Biochemist: A leucine on a loop of our target, archaeal translation initiation factor IF-5A, is ringed by both chains of an antibody Fv.

The target is: MVFRIVDVDDAAKKGAFILLDDGDTYTIQDIQYSRPGKHGHAKYRLKIKHIFSDKKKDMLYSGHDTVKCPMVEKNRGQVLDVGFDSVQIIDLTTNETKDLLLPLSEDIKSKLELGVEVEYWVSEGKVGIVEVR

The starting Fv is: VH: QVQLQQPGAELVKPGASVKVSCKASGYTITDTRVYWVKQRPGQGLEWIGRIGPKSGSANYNQKFKGKATLTVDKSSSTAYMQLSSLTSEDSAVYYCAILRVVGGKIGQYWGQGTSVTVSS VL: DIVMTQSQKFMSTSVGDRVSVTCKASQNINSSVAWYQQKPGQSPKALIYSASNRFSGVPDRFTGSGSGTDFTLTISNVQSEDLAEYFCQQLKREPRTFGAGTKLELK

How should I read the mutants?

Structural biologist: Every structure and binding effect here is computed, not measured. Each mutant is made from and compared with the reference, the best design so far. Numbering is sequential along each chain. Antibody residues are marked VH or VL; the others are the target's.

Biochemist: What do VH Leu99Val, VH Ile106Tyr and VL Ser50Met do together?

Structural biologist: In CDR-H3, VH Leu99 touches that loop leucine, Leu114, and VH Ile106 meets Leu80 and Leu114. VL Ser50 hydrogen-bonds to the Leu114 backbone. Predicted affinity falls sharply, and no reliable binding mode emerges. The larger side chains may crowd Leu114, but no single change can be blamed.

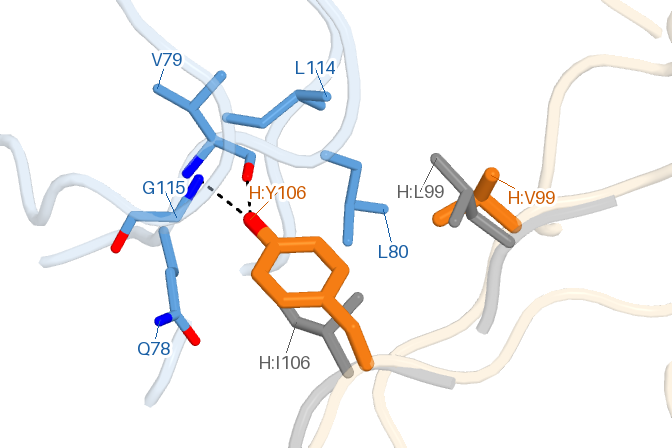
VH Ile106Tyr and Leu99Val near Leu80 and Leu114, with old side chains gray, new ones orange and target residues blue. Only one of the repeated predictions is pictured each time, with dashes for its possible hydrogen bonds; some don't hold up in repeat predictions, and the text doesn't count them.

Biochemist: And VL Glu94Val?

Structural biologist: This CDR-H3-independent contact comes from CDR-L3: the glutamate rests against Gly83, near the like-charged Asp81. The change is predicted to be strongly deleterious. The Fv has no dependable placement, which suggests that glutamate's reach or polarity outweighs any repulsion.

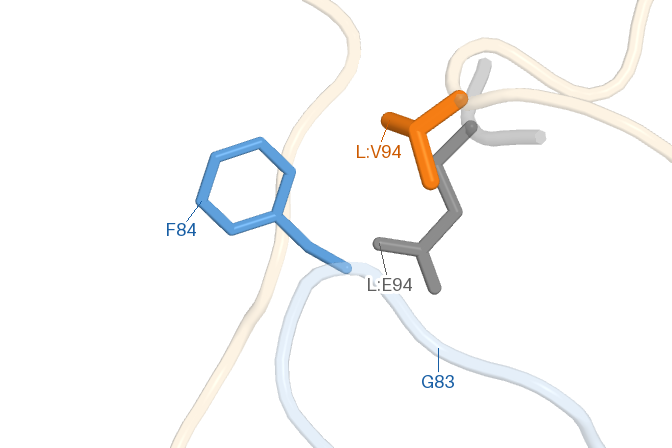
VL Glu94Val beside Gly83 and Phe84.

Biochemist: What about VH Ile106Thr with VL Asn30Asp and VL Glu94Tyr?

Structural biologist: VL Asn30, in CDR-L1, hydrogen-bonds to the Ser110 backbone, while the other two meet the leucine pair and Gly83. The set is predicted to destabilize the complex greatly, leaving its geometry uncertain. Less nonpolar surface or a lost hydrogen-bond donor could contribute.

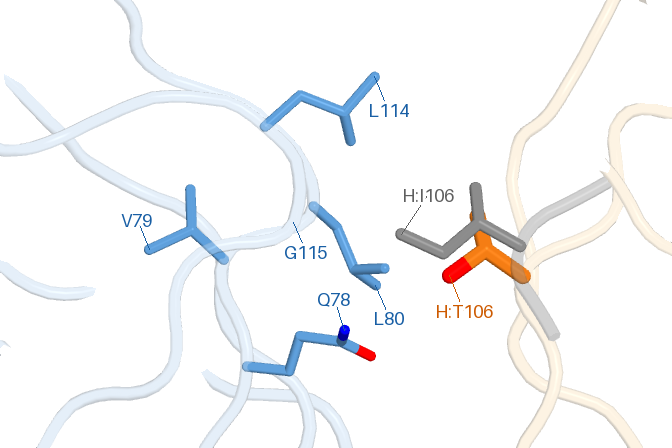
VH Ile106Thr near Leu80 and Leu114.

Biochemist: How does VL Ser31Tyr fare?

Structural biologist: This CDR-L1 serine bonds to Glu113 through its own backbone. The change is predicted to be neutral, so the reference stays. Tyrosine lies against Glu113, apparently trading one modest contact for another.

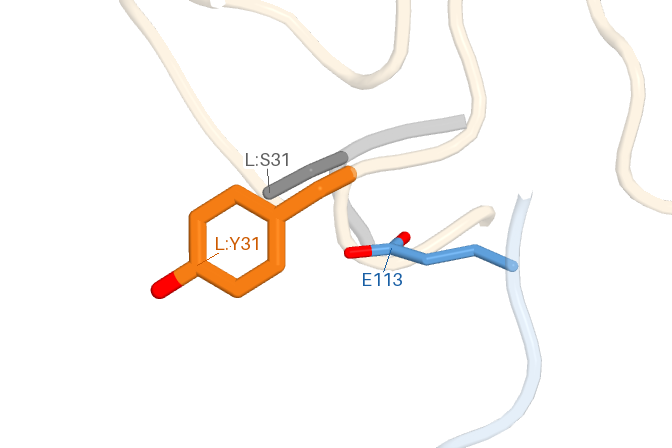
VL Ser31Tyr beside Glu113.

Biochemist: Suppose we combine VH Arg33Leu, VL Ser50Asp and VL Phe55Asp?

Structural biologist: VH Arg33, in CDR-H1, forms salt bridges with Asp81 and Asp99, hydrogen-bonds to Ser86 and touches Gln88. Both VL residues, in CDR-L2, contact Leu114. Predicted affinity falls steeply, and no convincing arrangement results. Losing salt bridges and placing carboxylates beside a leucine are both plausible costs.

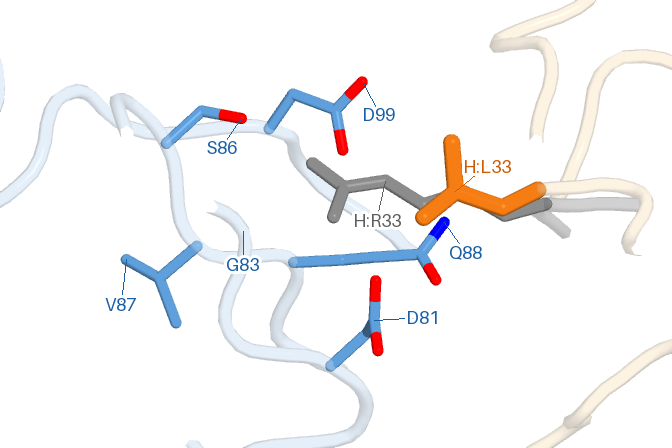
VH Arg33Leu, overlaid on the reference pose, near Asp81, Ser86, Gln88 and Asp99.

Biochemist: What happens with VL Tyr49His?

Structural biologist: That framework tyrosine leans on Leu114. Histidine is predicted to be highly deleterious. There is no trustworthy structure to inspect, but a smaller, more polar ring probably covers the leucine poorly.

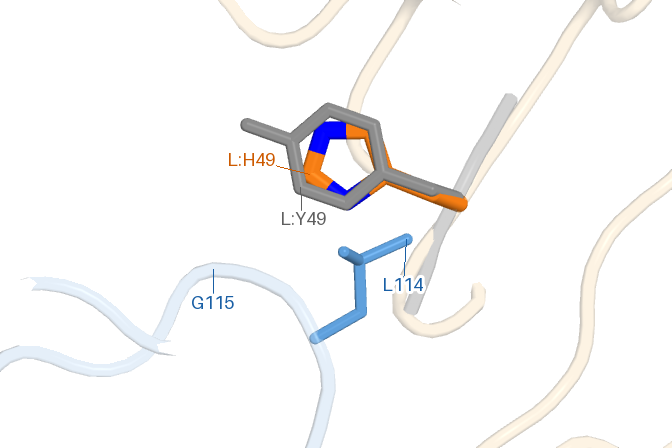
VL Tyr49His beside Leu114 and Gly115.

Biochemist: And VL Lys92His?

Structural biologist: The lysine, in CDR-L3, only grazes Ser110. Predicted affinity is essentially unchanged, and the change is not kept. Histidine makes no lasting contact, so presumably little is lost or gained.

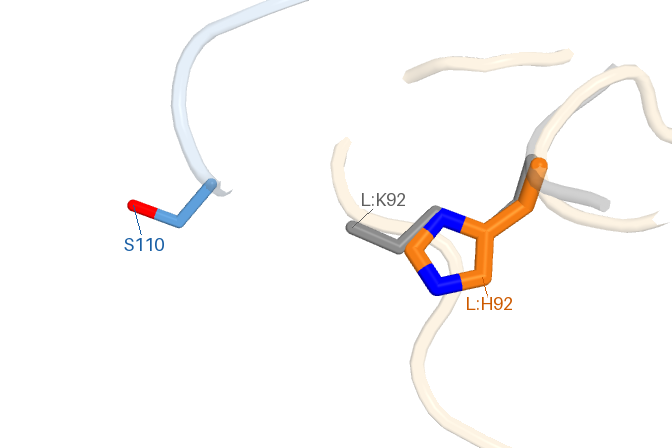
VL Lys92His near Ser110.

Biochemist: What does VH Leu99Val do alone?

Structural biologist: The original leucine sits against Leu114. Valine is predicted to stabilize the complex, and this mutant becomes the reference. It just brushes Leu80 and Leu114, while VH Lys54 gains a hydrogen bond to the Thr97 backbone. A shorter side chain may let the Fv settle better. The earlier triple's loss therefore probably involves its other changes.

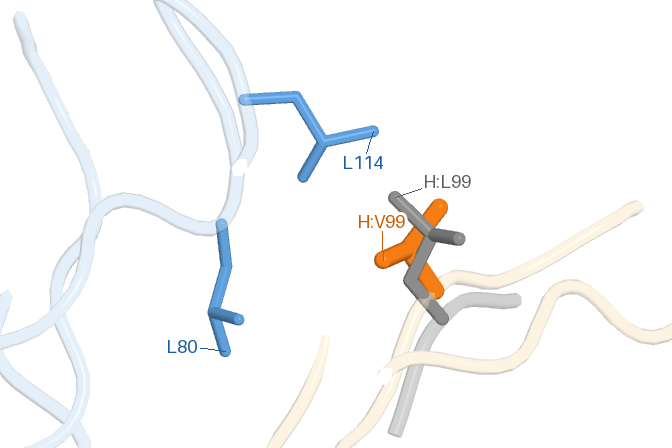
VH Leu99Val near Leu80 and Leu114.

Biochemist: With that valine in place, what about VH Arg33Trp?

Structural biologist: The arginine pairs with Asp81 and Asp99 and contacts Ser86 and Gln88. Predicted affinity falls. Tryptophan spreads across Asp81 to Gly83 and Ser86 to Gln88, and hydrogen-bonds to Asp99. At Glu113, VL Ser32 gains a backbone hydrogen bond and VL Ser50 loses contact. The broader packing seemingly fails to repay the lost salt bridges here.

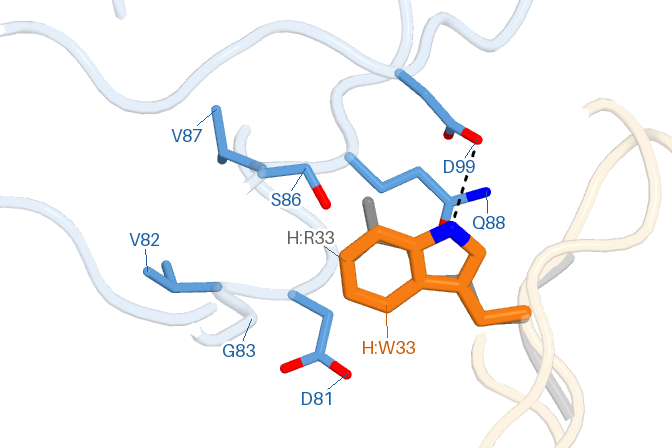
VH Arg33Trp among Asp81, Ser86, Gln88 and Asp99.

Biochemist: And VH Arg33Trp with VH Lys54Arg and VL Leu91Tyr?

Structural biologist: In the reference, VH Arg33 bridges the aspartates, VH Lys54 in CDR-H2 bonds to the Thr97 backbone, and VL Leu91 in CDR-L3 skims Val82. This mutant is predicted to destabilize the complex severely. VH Trp33 no longer reaches Asp99, which pairs with VH Arg54, and VL Tyr91 meets Leu114. The Fv shifts, and VL Ser31 and VL Ser50 lose contacts with Glu113. The new interactions may come at the expense of overall fit.

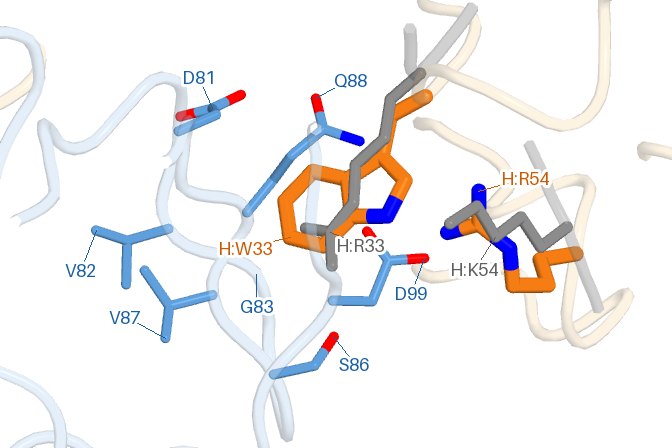
VH Arg33Trp and Lys54Arg near Asp81, Gln88 and Asp99.

Biochemist: How about VH Asn59Ile, VH Val101Met and VL Phe55Tyr?

Structural biologist: VH Asn59 lightly touches Phe84, VH Val101 rests on Ile90, and VL Phe55 on Leu114. Together the changes are predicted to be neutral, and none is kept. The isoleucine engages Phe84 and the methionine reaches Gln78, Ile90 and Leu92, but the tyrosine scarcely meets Leu114. Gains and losses may cancel.

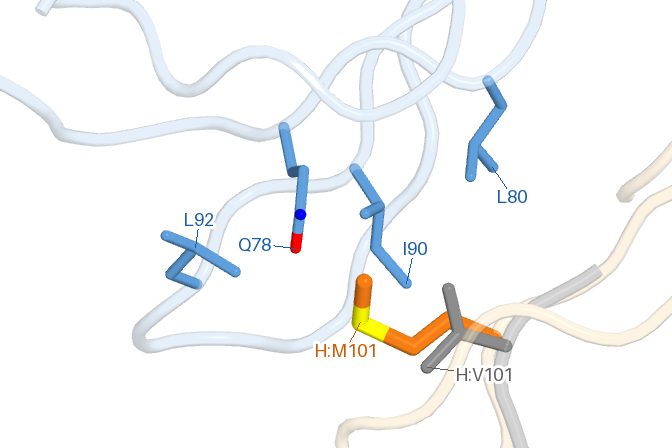
VH Val101Met near Gln78, Leu80, Ile90 and Leu92.

Biochemist: What of VL Tyr49Leu?

Structural biologist: Again this replaces the ring lying against Leu114. Predicted affinity falls a long way, with no well-defined complex. Since neither histidine nor leucine substitutes, the position seems to need tyrosine's size, shape or hydroxyl, beyond simple hydrophobicity.

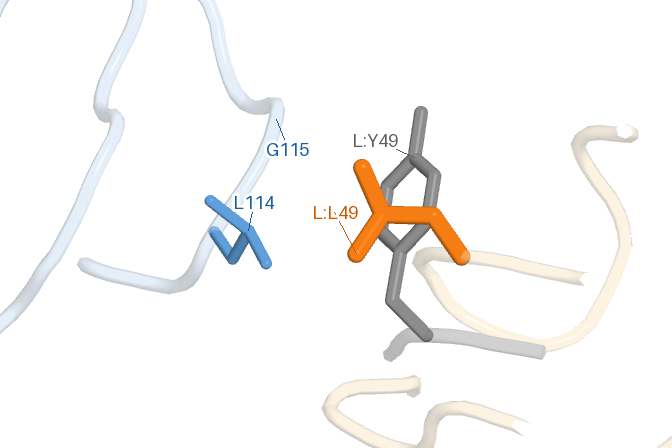
VL Tyr49Leu beside Leu114 and Gly115.

Biochemist: And VH Arg33Trp with VH Gly52Gln and VL Arg96Lys?

Structural biologist: VH Arg33 holds both aspartates, while VH Gly52, in CDR-H2, has no persistent contact. VL Arg96, in CDR-L3, forms a salt bridge with Asp81 and bonds to the Val82 backbone. The combination is predicted to be beneficial and becomes the reference. Tryptophan packs broadly and hydrogen-bonds to Asp99, glutamine bonds to Ser86 and Asp99, and lysine preserves both interactions of VL Arg96. VH Lys54 adds a bond to Thr97, though VL Ser50 loses touch with Glu113. Because tryptophan alone is unfavorable, one or both companions must matter. Glutamine may replace polar contacts that VH Arg33 supplied, but no mutant isolates it.

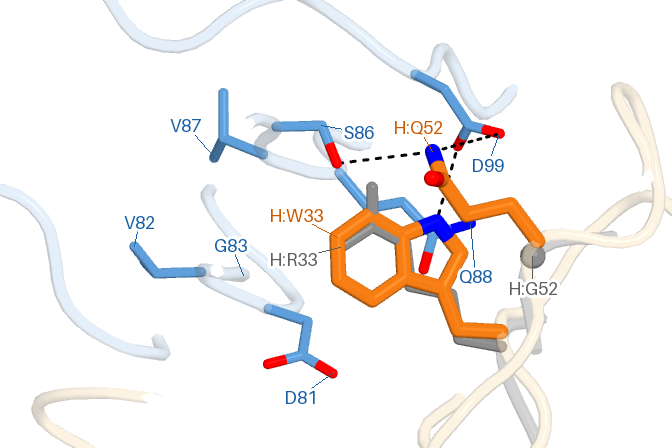
VH Arg33Trp and Gly52Gln near Asp81, Ser86, Gln88 and Asp99.

Biochemist: What does VH Ile106His do?

Structural biologist: The isoleucine contacts Leu114 in this reference. The change is predicted to be deleterious. Histidine still touches Leu114, but VH Val101 moves from Ile90 to Leu80 and VH Gln52 loses its bond to Asp99. A polar ring may suit this nonpolar patch less well, disturbing contacts farther away.

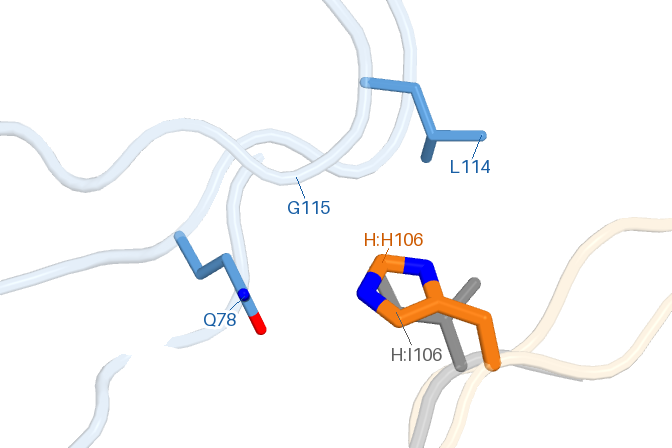
VH Ile106His near Gln78, Leu114 and Gly115.

Biochemist: Which design comes out best, and what does this target want?

Structural biologist: The best carries VH Arg33Trp, VH Gly52Gln, VH Leu99Val and VL Arg96Lys. Its interface is confidently modelled, and its predicted affinity is far above that of the starting Fv.

Its sequence is: VH: QVQLQQPGAELVKPGASVKVSCKASGYTITDTWVYWVKQRPGQGLEWIGRIQPKSGSANYNQKFKGKATLTVDKSSSTAYMQLSSLTSEDSAVYYCAIVRVVGGKIGQYWGQGTSVTVSS VL: DIVMTQSQKFMSTSVGDRVSVTCKASQNINSSVAWYQQKPGQSPKALIYSASNRFSGVPDRFTGSGSGTDFTLTISNVQSEDLAEYFCQQLKREPKTFGAGTKLELK

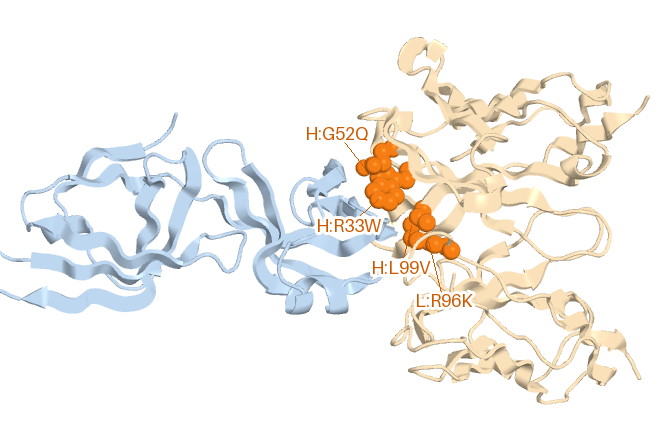
The whole final complex, with the target pale blue, the Fv pale orange and side chains that differ from the start as orange spheres.

Structural biologist: Around Leu114, the predictions favor aromatic and aliphatic cover from VL Tyr49, VL Phe55 and VH Ile106, with a compact valine at VH 99. Nearby, VH Val101 covers Ile90, and small polar CDR-L1 residues bond to Ser110 and Glu113.

On the acidic patch, they favor positive charges and hydrogen-bond donors: VL Lys96 and VH Tyr35 at Asp81, and VH Arg50 at Asp85, with VH Lys54 holding Thr97 alongside. Tryptophan at VH 33 is favored over arginine only in the mutant that also has VH Gln52 and VL Lys96. VL Glu94 is worth keeping despite its charge, and in the final model it bonds to the Phe84 backbone.

The predictions argue against histidine or leucine at VL 49, histidine at VH 106, valine at VL 94, and giving up the salt bridges of VH Arg33 without polar compensation. Extra contact alone does not reliably raise predicted affinity.